# A minibinder against a Thioalkalivibrio UspA domain protein

The target was a UspA domain protein from Thioalkalivibrio.

Target sequence: MELKTMLVPVDGSANAWRAVEVAADLAAKYQTRVVLVSVLLQGEVPPHIRKLSDLPDPNDPPLAVGGAAVGSSVPPKVLRDIAKKLNEQAHEYFTALGVTDIGHHVEDGSPAKVILQQAEYHDVDMIVMGSRGLGGLQGLLAGSVSHKVQQLARCIVVTVN

Starting binder sequence: RRRRRRRRRRRGPVRFNITYDADTGEVEVTVSGDDPDEQRPARQAIRYFQKEAKDKNKNSSDNHNSRDVFLLFLFLIFDYLRRQ

Modelled complex:
């Protein structure tokens, strides 16, 4: 079997980035087409991901005049911009390793469902993903997203710790 | 009453799940799929792959050895699937 197409979900977590590094080594070796997928974040956005946006740092003092405190929710446009930037960061890493056939997708919905739907739509040979995402507890084996993908995917699943 | 099932996805390969720990170098492989008759031989193959990986990892725990073990699993899985 040839490794023609792989799917790489990105969510800005350290584990997802480790998966990007593994995926890039593989894609460079096999000249694989890469499909990058970011799923729109729900609820709170972690601080290290907020810096990918134009939103004020929640730790910075608000401006005395004209400033407004940032609420707990993030506008939908900003969530899409964050997702695009996550894909762009991964794209740059793949490009630096000589991978040229790279597609980007930003999707809304349950992460596991989106990943499985995109894998089927693109007929991927492999999914390379982090074992945990942004919402996973450290010290546990696999997050709920990676576990569901492993159970339901119809291709090889590589989960990186 | 036994009946031949309509095949909506014709003889797809057995699908392998690989967990790779970049810090420890550990590789775990499990099988997924809808057909138990395809899963059983694949699980037997995993046991042989794991034995091969253990023998190669006995001398060192450095990251070069762990990357080689991971690539060995991928090679063996691709070879297994090619023969299906």
């Amino acid at each position: 079997m040839e490794l023609k197409t792989m799917l790489v979900p990105v969510d800005g977590s350290a584990n997802a980035w480790r998966a990007v590094e593994v995926a890039a080594d593989l894609a460079a070796k096999y000249q694989t087409r890469v499909v990058l997928v970011s799923v729109l974040l729900q609820g709170e956005v972690p601080p290290h991901i907020r810096k990918l946006s134009d939103l004020p740092d929640p730790n910075d003092p608000p401006l005395a005049v004209g400033g407004a405190a940032v609420g707990s929710s993030v506008p939908p446009k900003v969530l899409r911009d964050i997702a695009k930037k996550l894909n762009e960061q991964a794209h740059e890493y793949f490009t630096a390793l000589g991978v040229t056939d790279i597609g980007h997708h930003v999707e809304d919905g349950s992460p596991a469902k989106v990943i499985l739907q995109q894998a089927e739509y693109h007929d991927v040979d492999m999914i390379v993903m982090g074992s945990r995402g942004l919402g996973g507890l450290q010290g546990l084996l696999a997050g709920s997203v990676s576990h569901k993908v492993q159970q339901l995917a119809r291709c090889i699943v590589v989960t990186v710790n | 009453r036994r009946r031949r099932r309509r095949r909506r996805r014709r003889r797809g390969p057995v699908r392998f799940n690989i967990t790779y720990d970049a810090d420890t170098g550990e590789v775990e492989v499990t099988v997924s799929g809808d057909d138990p008759d395809e899963q059983r031989p694949a699980r037997q193959a995993i046991r042989y792959f794991q034995k091969e990986a253990k023998d190669k990892n006995k001398n060192s725990s450095d990251n070069h050895n762990s990357r080689d073990v991971f690539l060995l699993f991928l090679f063996l899985i691709f070879d297994y699937l090619r023969r299906q």

Every structure and binding outcome described here was computed, not measured.

## The binder's first strand and adjoining loop

The first variant put histidine in place of binder Tyr20, which rested against target Val22 and formed backbone hydrogen bonds with target Thr159 and Asn161. The result was a predicted loss. Histidine kept the backbone bonds but lost Val22, probably because its smaller, more polar ring covered the valine poorly.

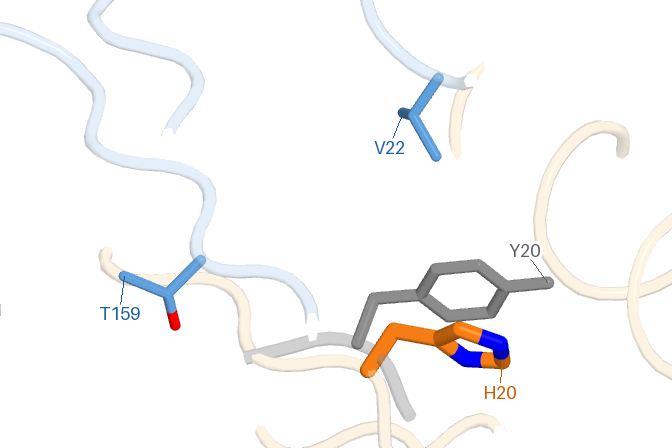
Histidine (orange) in place of binder Tyr20 (gray), with target Val22 and Thr159 in blue. These views use one predicted model apiece and draw its polar contacts as dashes; the description keeps to bonds found in a majority of the models.

Next came tyrosine in place of binder Ala22, a loop residue that only grazed target Asn161. The modelled interface improved, and this became the best design so far. Tyrosine lay against target Arg18 and Val160 and hydrogen-bonded to target Glu21, apparently reaching surface that alanine could not.

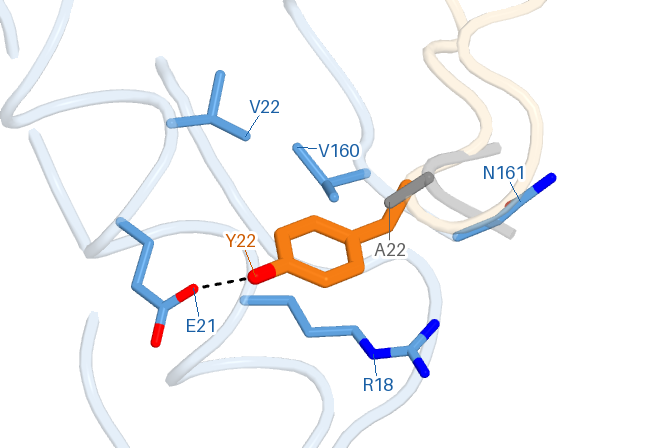
Tyrosine in place of binder Ala22, with target Arg18, Glu21, Val160 and Asn161.

Histidine in place of binder Tyr20, the neighbor of target Val22, was then tried on this new background. The predicted loss was large. Again the backbone bonds survived while the valine contact disappeared, and binder Tyr22 also lost its bond to target Glu21. Strand pairing alone seemed insufficient here.

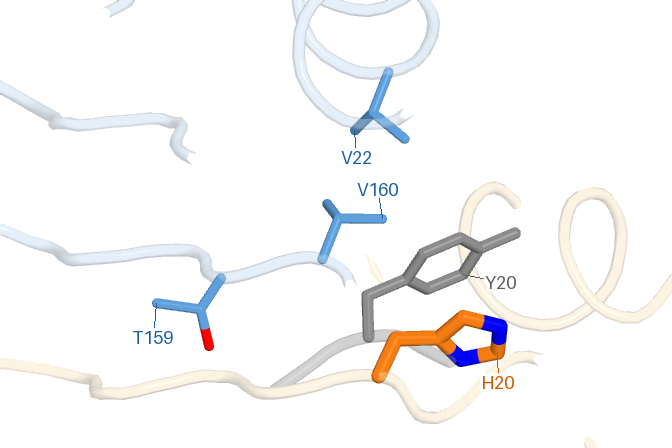
Histidine in place of binder Tyr20, with target Val22, Thr159 and Val160.

Glutamate in place of binder Tyr22 altered the residue touching target Arg18, Glu21 and Val160. The modelled interface held level, and tyrosine stayed. Glutamate merely brushed target Val22 and Asn161, while binder Asp21 and Leu81 regained contacts. Tyrosine's particular interactions were thus apparently dispensable, and the contacts did not explain why glutamate did as well.

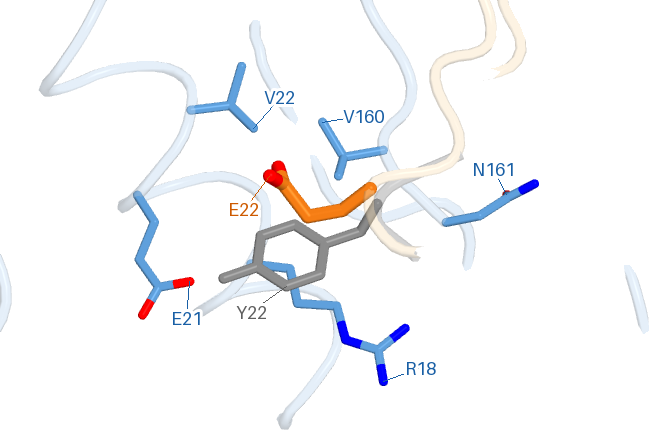
Glutamate in place of binder Tyr22, with target Arg18, Glu21, Val22, Val160 and Asn161.

Binder Ile18 paired its backbone with target Val157 and Thr159 and laid its side chain against target Val158. With tyrosine in place of Ile18, the modelled interface deteriorated. The ring reached target Ile156 as well as Val158, but the binder shifted, and the backbone bonds from its residues 16 and 18 to target Val157 were lost. The extra bulk probably pried the strands apart.

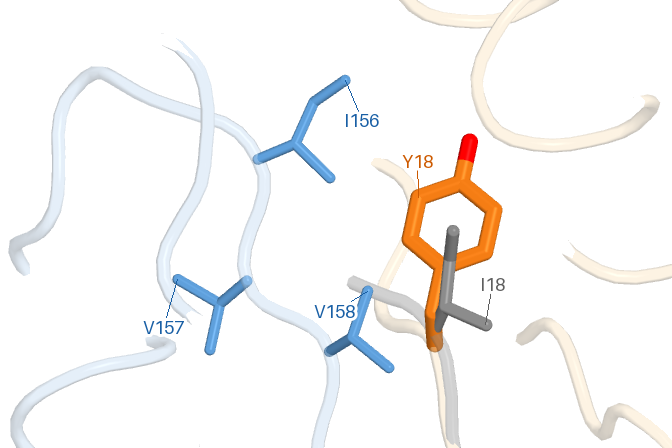
Tyrosine in place of binder Ile18, with target Ile156, Val157 and Val158.

## The binder's second helix

Histidine in place of binder Phe70 changed a ring that sat against target Val22, Leu26 and Val158. A large predicted loss followed. Histidine found no stable partner, and the binder moved, bringing its Leu71 and Phe75 against the target's helix. The nonpolar patch joining the target's helix and strand likely needed a hydrophobic partner.

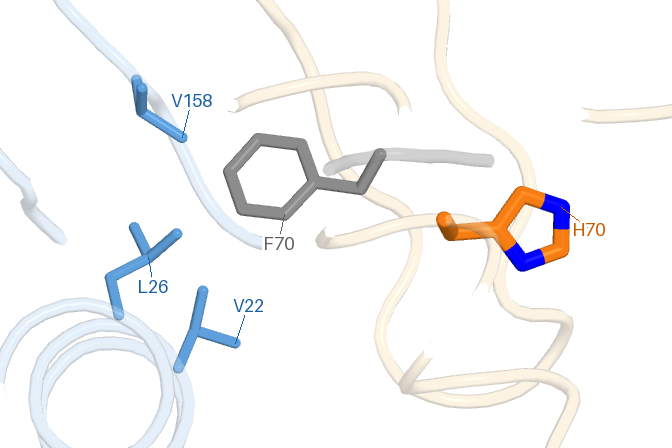
Histidine in place of binder Phe70, with target Val22, Leu26 and Val158.

One turn along, methionine in place of binder Leu74 changed a residue touching target Leu26 and Met126. This mutation brought a predicted gain and joined Tyr22 in the best design so far. Methionine itself kept only Leu26, but binder Leu71 now met target Asp25 and Leu26. The flexible, unbranched side chain may have let the helix settle more favorably.

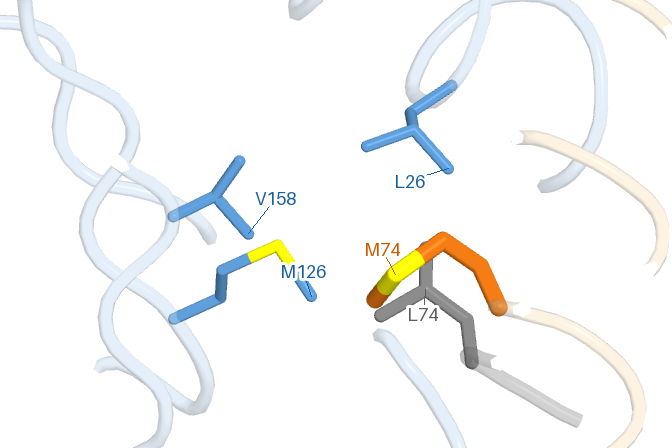
Methionine in place of binder Leu74, with target Leu26, Met126 and Val158.

The following variant had glutamine in place of binder Leu71, at that contact with target Asp25 and Leu26. Predicted binding was essentially unchanged, so leucine remained. Glutamine still touched Leu26 and hydrogen-bonded to the backbone of Asp25, suggesting a site exposed enough to accept a polar group.

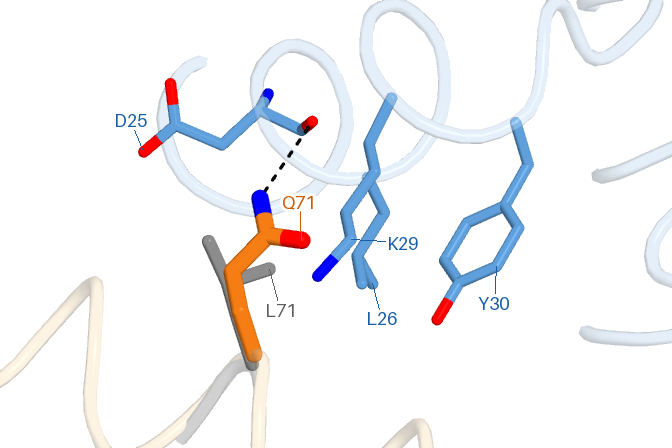
Glutamine in place of binder Leu71, with target Asp25, Leu26, Lys29 and Tyr30.

## The paired strands and the binder's arginine-rich tail

Glutamine in place of binder Ile18 put an amide where the side chain had covered target Val158. The modelled interface deteriorated sharply, and the binder could no longer be placed with confidence. Burying a polar group against the valine was plausibly too costly.

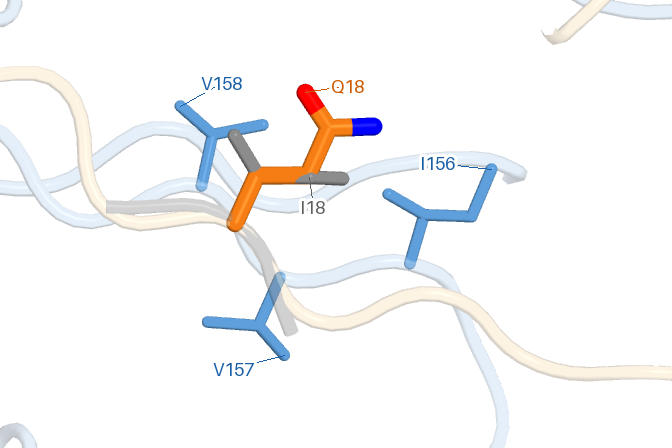
Glutamine in place of binder Ile18, with target Ile156, Val157 and Val158.

Phenylalanine in place of binder Tyr20 removed the hydroxyl from the ring beside target Val22. There was neither a predicted gain nor a loss, and tyrosine was retained. Phenylalanine preserved the valine contact and the backbone bonds. Together with the histidine variants, this suggested that the hydrophobic ring mattered more than the hydroxyl.

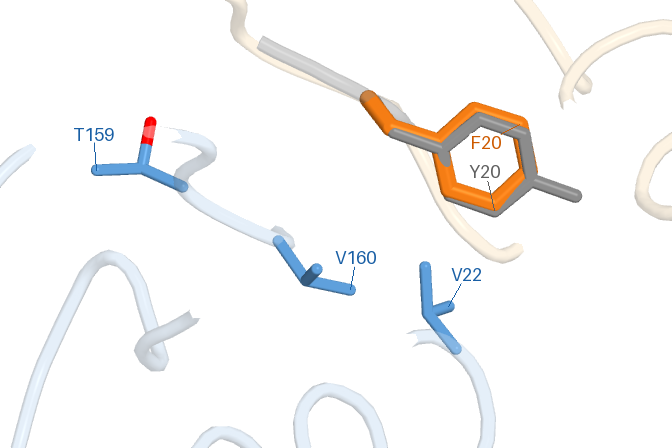
Phenylalanine in place of binder Tyr20, with target Val22, Thr159 and Val160.

Lysine in place of binder Arg9 altered a tail residue with no lasting target contact in the best design so far. The modelled interface stayed much the same, and the mutation was dropped. Lysine carried the same charge and likewise found no partner.

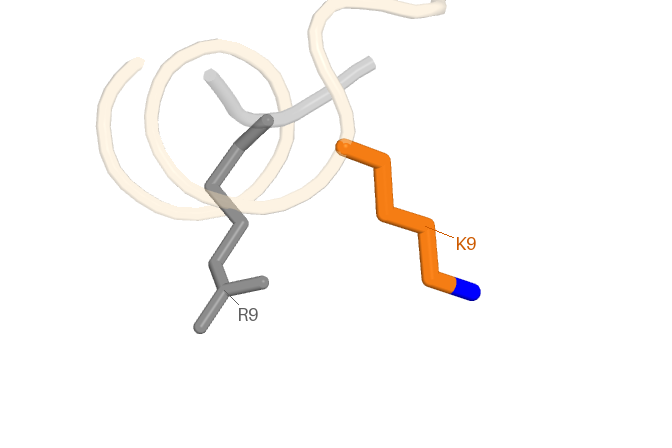
Lysine in place of binder Arg9, with no target residue near enough to be drawn.

## Contacts with the target's N-terminus and strand

Binder Phe78 touched target Met1, Leu3, Tyr30 and Met126, and formed a backbone hydrogen bond with Met1. Leucine in place of Phe78 left predicted binding about level and was not adopted. Leucine kept all of these except Met126, while binder Met74 reached target Val158. A smaller hydrophobic side chain apparently sufficed.

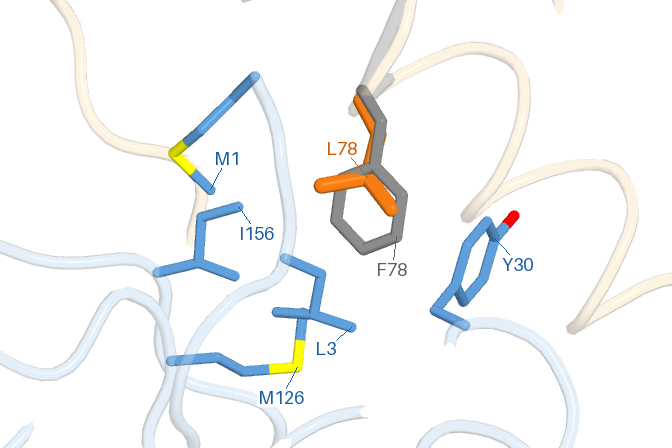
Leucine in place of binder Phe78, with target Met1, Leu3, Tyr30 and Met126.

Leucine in place of binder Ile18 moved the branch point of the side chain lying on target Val158. The modelled interface neither improved nor deteriorated, so isoleucine stayed. Leucine maintained that contact and the pairing with target Val157 and Thr159. Unlike tyrosine or glutamine, it matched isoleucine in both size and hydrophobicity, which probably explained the tolerance.

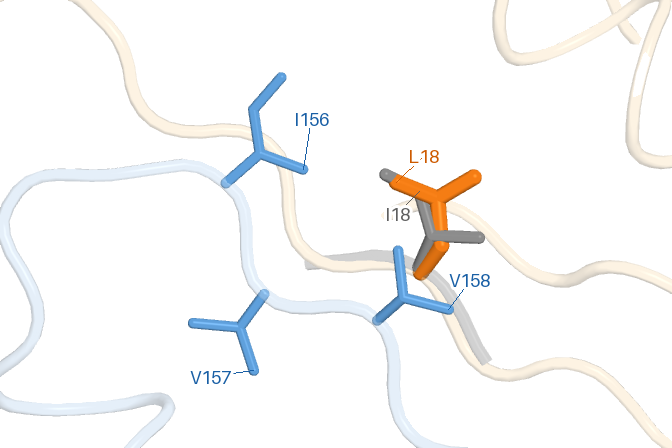
Leucine in place of binder Ile18, with target Ile156, Val157 and Val158.

Asparagine in place of binder Asp21 removed a charge from a residue that scarcely met target Asn161. Predicted binding hardly moved, and aspartate was kept. The contact remained marginal, so the charge seemed to contribute little.

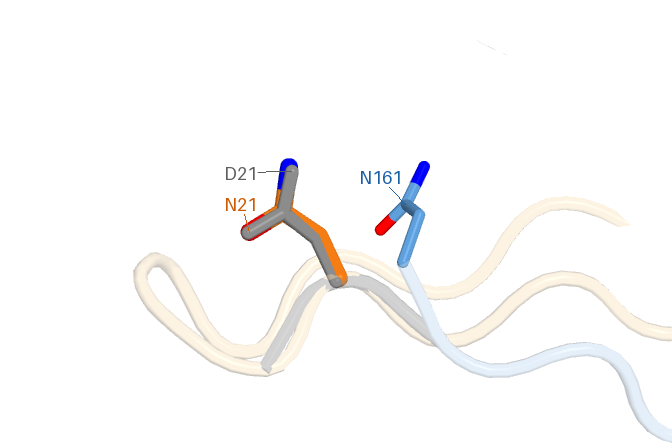
Asparagine in place of binder Asp21, with target Asn161.

Phenylalanine in place of binder Arg82 changed a helix residue that only skimmed target Met1. This produced a large predicted loss. The ring did settle against Met1, but binder Phe78 lost its backbone bond to that residue, and binder Leu81 lost its contact with it too. The new interaction may have displaced more useful ones.

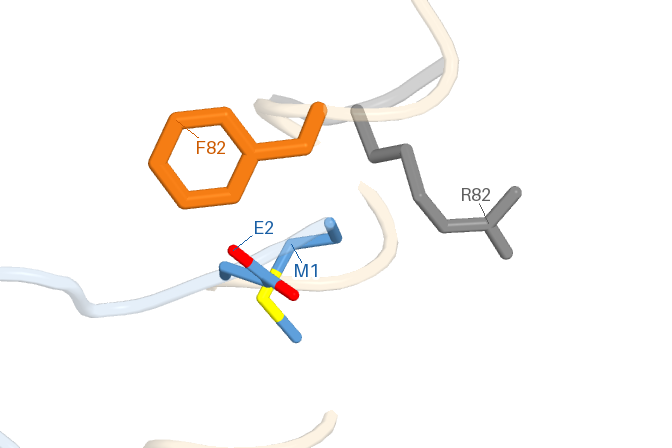
Phenylalanine in place of binder Arg82, with target Met1 and Glu2.

## The complex and the target's preferences

The best design overall carried tyrosine in place of Ala22 and methionine in place of Leu74. It showed a large predicted gain over the start, with a confidently modelled interface.

Final binder sequence: RRRRRRRRRRRGPVRFNITYDYDTGEVEVTVSGDDPDEQRPARQAIRYFQKEAKDKNKNSSDNHNSRDVFLLFMFLIFDYLRRQ

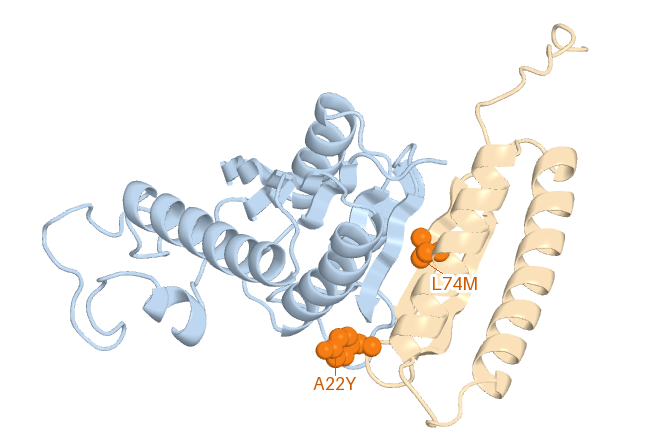
The whole final complex, with the target pale blue, the binder pale orange and the side chains that differ from the start as orange spheres.

The predictions favored a binder strand paired through residues 16, 18 and 20 with target Val157, Thr159 and Asn161, alongside a helix covering the nonpolar surface around target Val22, Leu26 and Val158. On the binder, they favored isoleucine or leucine at 18, tyrosine or phenylalanine at 20, phenylalanine at 70 and methionine at 74. Position 78 accepted either phenylalanine or leucine. Tyrosine beat alanine at 22, although glutamate did about as well, and positions 9, 21 and 71 tolerated the mutations tried.

The models argued against polar replacements at binder positions 18, 20 and 70, a bulky ring at 18, and phenylalanine at 82, where an added contact came at the expense of existing ones.